Q: The target is a DUF2577 family protein from Ruminococcus, possibly a single domain of it.

Target sequence: MSDASSIKALFQSLIPSQLSIITARVTSASPLKCVSCNNEKLQISSGSLIVPNHLKKHTETVNFFIDNKNYKDVKMTIDSSLKVNDIVLLLYLEQKSKFLVIGKGG

Starting minibinder: SRAVNLMITLLIFVQHHGGDIDEMLKDVRKAIENGDATFETADKIAEKVFKKFPIAEDFYKQVKPEFEN

Predicted starting complex, target first:
Amino acid sequence: MSDASSIKALFQSLIPSQLSIITARVTSASPLKCVSCNNEKLQISSGSLIVPNHLKKHTETVNFFIDNKNYKDVKMTIDSSLKVNDIVLLLYLEQKSKFLVIGKGG
Amino acid sequence: SRAVNLMITLLIFVQHHGGDIDEMLKDVRKAIENGDATFETADKIAEKVFKKFPIAEDFYKQVKPEFEN
Repeated sequence: MSDASSIKALFQSLIPSQLSIITARVTSASPLKCVSCNNEKLQISSGSLIVPNHLKKHTETVNFFIDNKNYKDVKMTIDSSLKVNDIVLLLYLEQKSKFLVIGKGG
Repeated sequence: SRAVNLMITLLIFVQHHGGDIDEMLKDVRKAIENGDATFETADKIAEKVFKKFPIAEDFYKQVKPEFEN
């Protein structure tokens, strides 16, 4: 239940939409750039993109259990950063003229 | 309203990341119907979401200012 049409239907059931949802393909990772999947003339530069922290390189402290051994308070570097050709779900924030990255598609 | 948009944005995030939105959807609908769609109400709804879907907390805190201003 993560495609754009399913989410758009949810929106339309709640309010007259003041939010626009699009899918886009990452065309550059550094600097971040995207193009709308449905309108190739809509090119979105890094200054117009808000990227949540979980889609950036970050560290987490985790506990795990492997081969009957407990590993506690292990720091893991997680690089879930956006890469060229990733499909992302974007939410357009009209008053800010910016796109919020909700997550990776698919 | 901006608070409604924030609630819906969180709803979309939860659904997109595989979370169950049934309870949240009912809470958001009720807030809209009662005219109680404030940022305070959004926070109360979000706190219930965080208990079931902790990944949403960092997202919500990061994006909420974009709707408040």

A: All structures and outcomes here are computed predictions, and none has been confirmed by experiment.

Q: What does Q15K, in the binder's first helix, do?

A: It is predicted to be helpful. Gln15 only grazes target Ser6, Ile7 and Leu10, whereas lysine lies against target Leu10 and Phe11, probably because its long carbon stem suits these greasy side chains. Binder Leu11 and Ile21 also settle against Phe11, though binder Ile8 leaves it. Q15K enters the parent sequence, the best design so far.

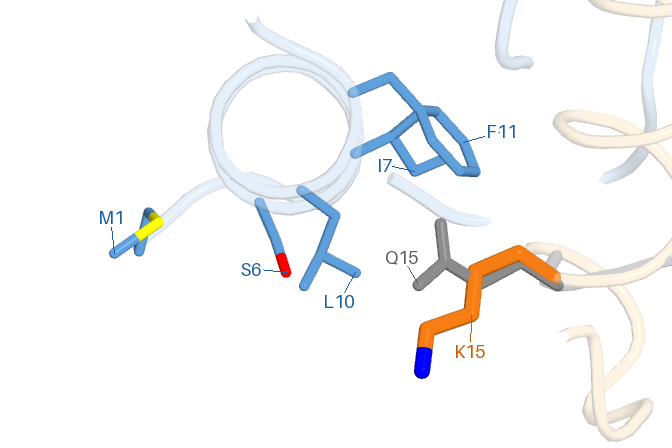
Q15K near target Leu10 and Phe11, with the old side chain gray, the new one orange and target residues blue. Each close-up shows one of several predicted models, with close polar atoms joined by dashes; the text counts only contacts that most of the models share.

Q: What about I55V, in the fourth helix?

A: This mutation is predicted to be harmless, with no real gain. Ile55 touches target His54, while the shorter valine makes no lasting contact, so that touch seems dispensable. The parent keeps isoleucine.

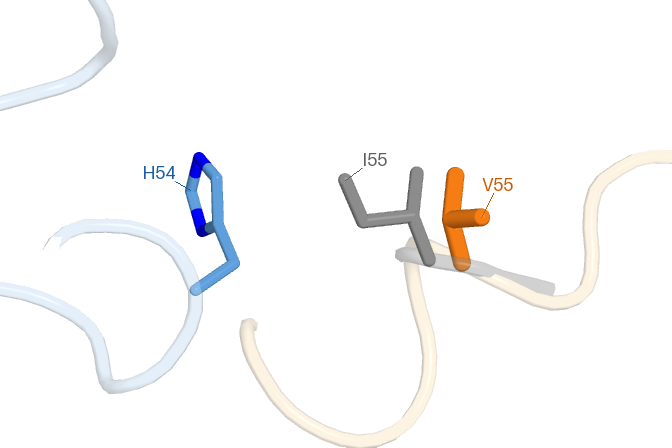
I55V beside target His54.

Q: How does L25F, in the second helix, fare?

A: The prediction is that it is helpful. Leu25 meets target Phe11, but phenylalanine spans both Phe11 and Leu14, and binder Ile32 now reaches Leu14 too. The broad ring plausibly covers this hydrophobic face of the target helix more fully. L25F is carried forward.

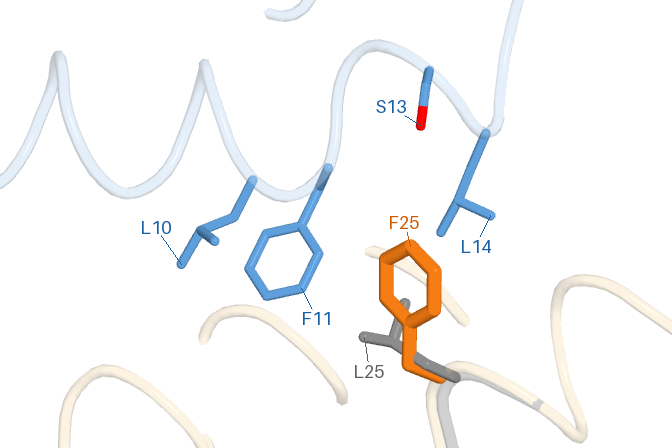
L25F near target Leu10, Phe11 and Leu14.

Q: What happens with I8A+Q62E+N69D?

A: Together they are predicted to be harmful. In the first helix, Ile8 rests on target Leu14 and Ile15, while alanine merely skims Phe11 and Leu19. In the fourth, Gln62 hydrogen-bonds to the backbone of target Val51 and Asn53 and to the Asn53 side chain; glutamate retains only the Asn53 backbone bond. The binder's terminal residue 69 hardly reaches target Lys96 either way. Lost hydrophobic cover or altered bonding could be responsible, and the set is dropped.

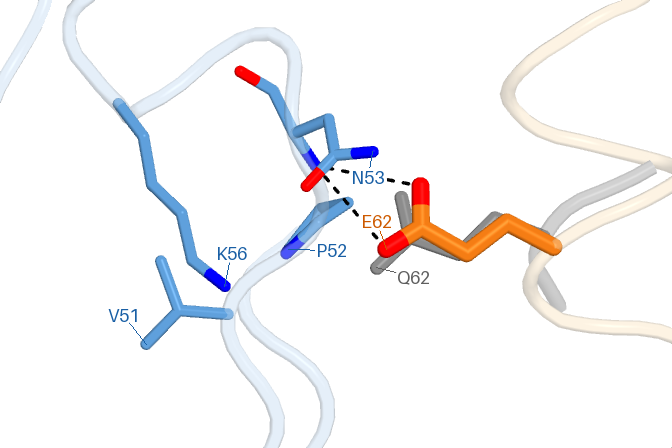
Q62E near target Val51, Pro52 and Asn53.

Q: And Q62V alone?

A: Valine is predicted to be harmful here. It still touches target Pro52, but its side chain cannot form any of glutamine's hydrogen bonds to Val51 and Asn53. The exposed backbone of this target loop seems to prefer a polar partner, and Gln62 stays.

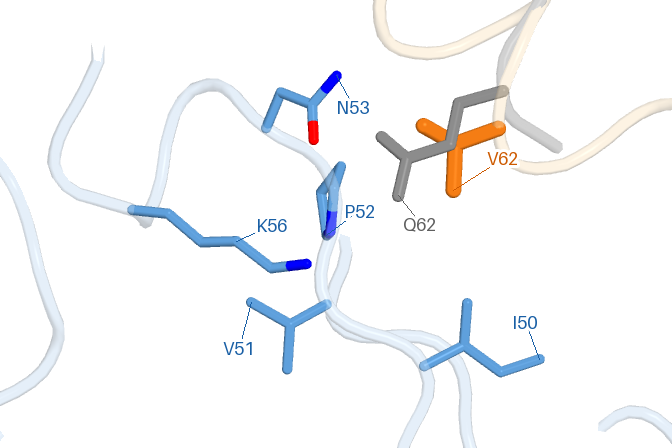
Q62V near target Val51, Pro52 and Asn53.

Q: What comes of F59V, also in the fourth helix?

A: It is predicted to be harmful, so Phe59 remains. Both side chains touch target Pro52 and Leu100, although binder Gln62 loses Pro52 in the variant. The smaller valine probably fills the space less well, but the contacts alone do not settle this.

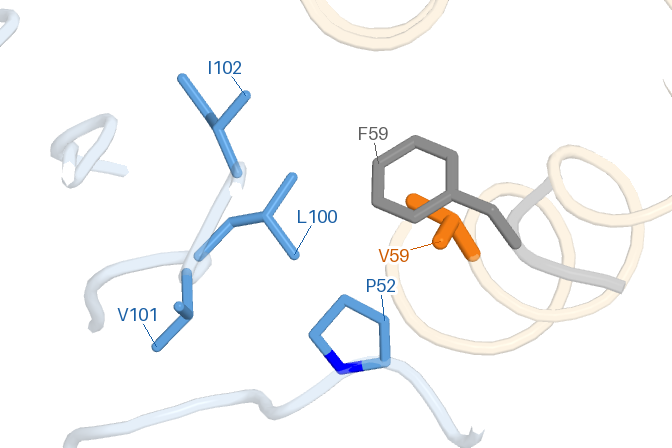
F59V near target Pro52 and Leu100.

Q: How does I21F, in the binder's second helix, turn out?

A: The predicted effect is harmful. Isoleucine touches target Phe11, and phenylalanine adds Leu10. However, binder Lys15 loses Phe11 and binder Ile32 loses Leu14, suggesting that the ring displaces other parts of the interface. The parent is unchanged.

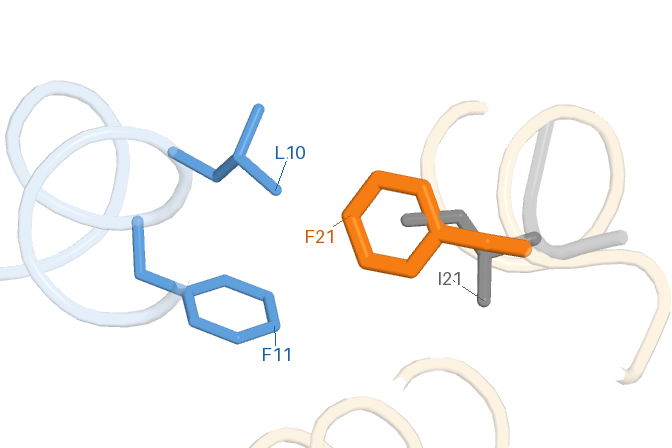
I21F beside target Leu10 and Phe11.

Q: What does I12T do in the first helix?

A: Threonine is predicted to be harmful and is not kept. Ile12 nestles among target Ile7, Phe11, Leu91 and Ile102, whereas threonine holds only Ile7 and Ile102. Binder Lys15, Ile21 and Phe25 all lose Phe11 as well. A smaller, polar side chain in this oily pocket probably loosens the whole cluster.

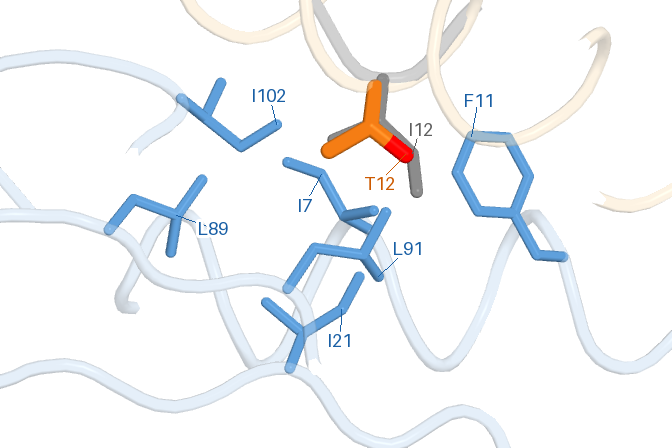
I12T among target Ile7, Phe11, Leu91 and Ile102.

Q: What about K15R+Q62N+E66Y?

A: This combination is predicted to be helpful. Arg15 keeps lysine's contacts with target Leu10 and Phe11 and adds a salt bridge to Asp3. Asn62 gives up some of glutamine's interactions but still hydrogen-bonds to the target Asn53 backbone. In the fourth helix, Tyr66 touches target Ile50 as glutamate did, and a ring may suit that nonpolar neighbor better than a charge. This round cannot apportion the credit, and all three join the parent sequence.

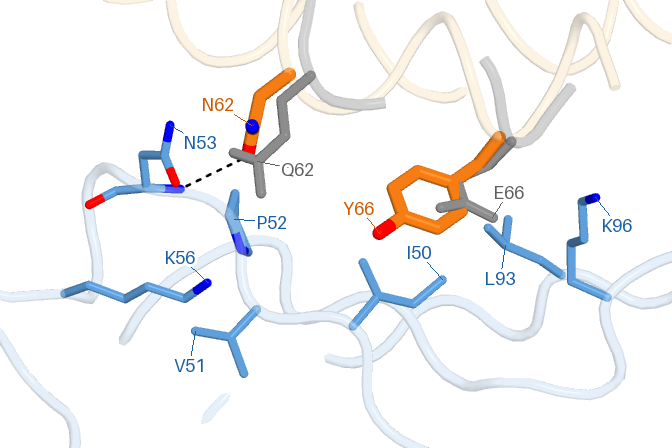
Q62N and E66Y near target Ile50, Pro52 and Asn53.

Q: How does H17R+I21E+V28M fare?

A: It is predicted to be severely harmful. His17, in the first helix, lies against target Ile102, while arginine instead hydrogen-bonds to target His54. In the second helix, Glu21 loses isoleucine's contact with target Phe11, and Met28 lacks even valine's faint touch on Leu14. Binder Leu11 and Arg15 also leave Phe11. A charge beside this hydrophobic patch is a plausible cause, though not an isolated one. None is kept.

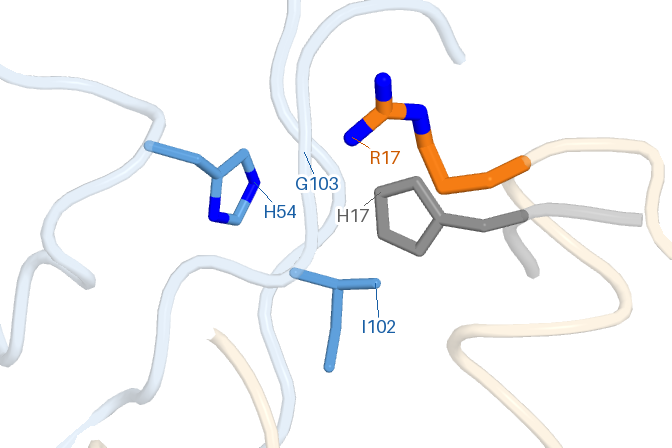
H17R near target His54 and Ile102.

Q: And L11F+F13M+N69Q?

A: These are predicted to be very harmful as a group, and the parent stands. In the first helix, binder residue 11 touches target Phe11 whether it is leucine or phenylalanine, but binder Arg15 loses that contact in the variant. Phe13 rests against target His54 and Ile102, which methionine scarcely reaches. Gln69 touches target Lys96 without the backbone hydrogen bond that Asn69 makes in this parent. Crowding at 11 or poorer filling at 13 might account for the decline.

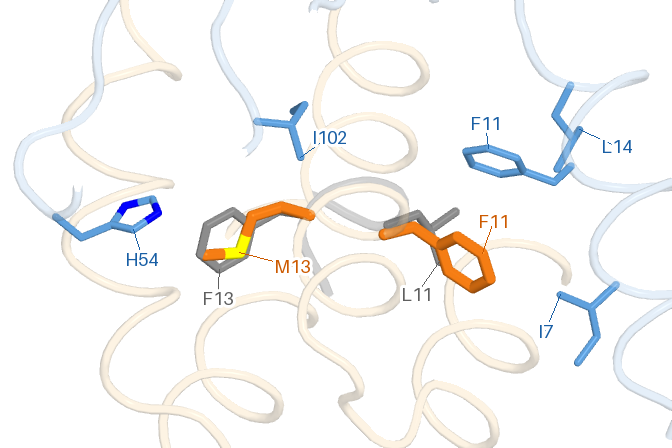
L11F and F13M near target Phe11, His54 and Ile102.

Q: What is the result of F13Q+I21Q+F25I?

A: The set is predicted to be strongly harmful and is discarded. In the parent, Phe13 covers target His54 and Ile102, while binder Ile21 and Phe25 meet target Phe11, with Phe25 also on Leu14. The variant cannot be placed reliably on the target, so its contacts are unknown. Removing so much hydrophobic surface at once is a likely reason.

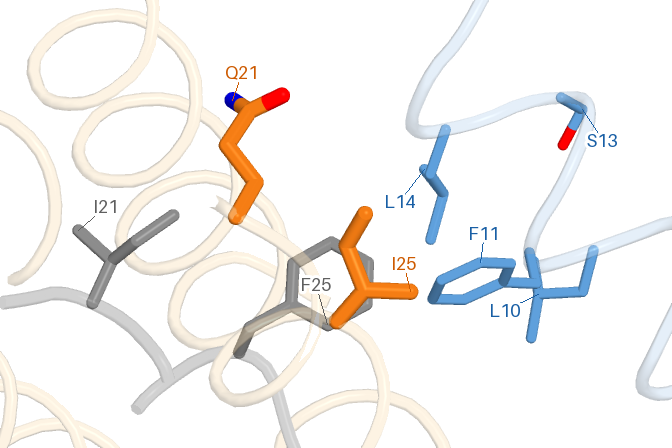
F25I and I21Q near target Leu10, Phe11 and Leu14.

Q: What happens with H16Y+F59P+F67I?

A: The predicted effect is extremely harmful, with no trustworthy arrangement of the complex. In the first helix, the parent's His16 fits against target Leu89, Ile102, Gly103 and Gly105, hydrogen-bonding to Asp3 and the Lys104 backbone. In the fourth, Phe59 covers target Pro52 and Leu100, and Phe67 meets Leu93. Tyrosine may be too large, proline may disrupt the helix, and isoleucine offers less surface, but their effects cannot be separated. All are left out.

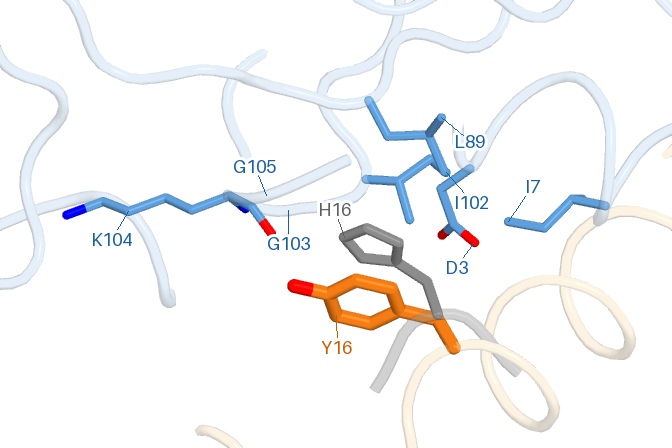
H16Y, laid onto the parent's pose, near target Asp3, Leu89, Ile102 and Lys104.

Q: What does H16R do by itself?

A: Even alone, it is predicted to be highly harmful. Arginine forms a salt bridge with target Asp3 and keeps Leu89 and the Lys104 backbone bond, but loses histidine's fit against Ile102, Gly103 and Gly105. Binder Ile12, His17 and Phe59 also lose contacts with the target's strands. The compact ring apparently matters more than a charge pair, so His16 stays.

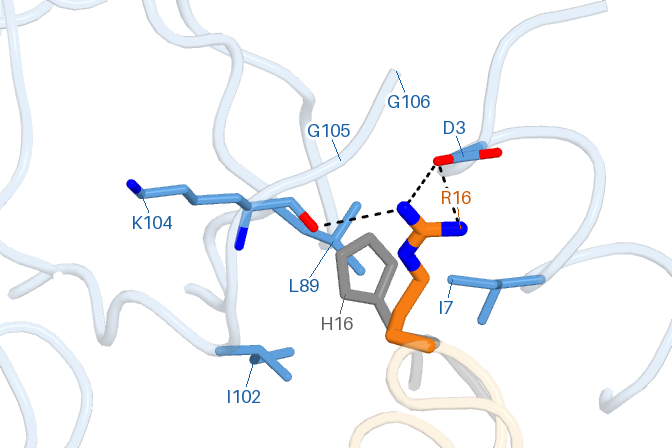
H16R near target Asp3, Leu89, Ile102 and Lys104.

Q: What about R15K?

A: The reversal is predicted to be harmless, ranking about level with the parent, which keeps arginine. Lysine loses the salt bridge to target Asp3 but still lies along Leu10 and Phe11. This suggests that the bridge adds little, and that the gain from K15R+Q62N+E66Y owes more to position 62, position 66 or both.

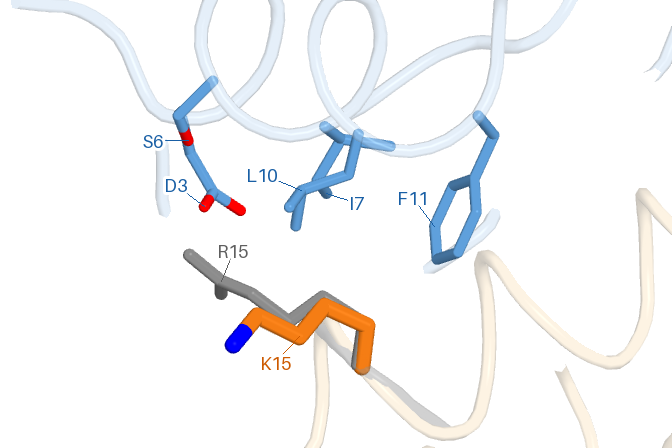
R15K near target Asp3, Leu10 and Phe11.

Q: And I55K?

A: Lysine is predicted to be harmless but no improvement, and is not adopted. In this parent, neither side chain at binder position 55 makes a persistent target contact, which probably explains why a charge is tolerated.

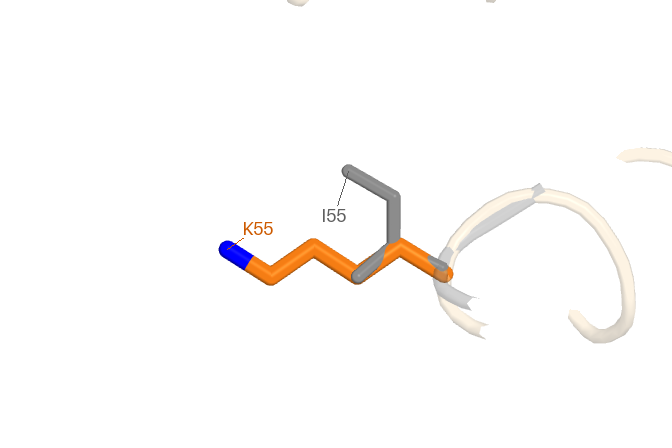
I55K, with no target residue close enough to be drawn.

Q: Which design is best overall?

A: It is the parent carrying Q15R+L25F+Q62N+E66Y relative to the start. It ranks far above the starting design, and its interface is predicted with confidence.

Final sequence: SRAVNLMITLLIFVRHHGGDIDEMFKDVRKAIENGDATFETADKIAEKVFKKFPIAEDFYKNVKPYFEN

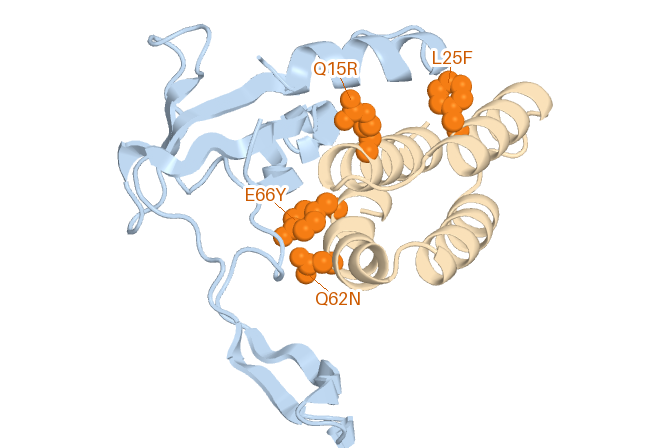
The final complex, with the target pale blue, the binder pale orange and side chains that differ from the start as orange spheres.

Q: What does this target want from a binder?

A: The predictions favor close hydrophobic cover of the target helix bearing Ile7, Leu10, Phe11 and Leu14, and of the strands bearing Leu89, Leu91, Leu100 and Ile102. On the binder, that means isoleucine at 12 linking the two surfaces, isoleucine at 21, phenylalanine at 25, and lysine or arginine at 15. Position 16 favors histidine, which combines a close fit with hydrogen bonds.

Along the target loop from Ile50 to Asn53, they favor phenylalanine at binder position 59 and an amide at 62 that can bond to the backbone. Tyr66 looks useful but is supported only in combination, as are binder Ile8, Leu11, Phe13, His17 and Phe67. Position 55 tolerates both valine and lysine.

The changes to avoid are smaller side chains at binder positions 12 and 59, a bulky ring at 21, valine at 62, and arginine at 16, where a new salt bridge is not predicted to make up for the lost fit.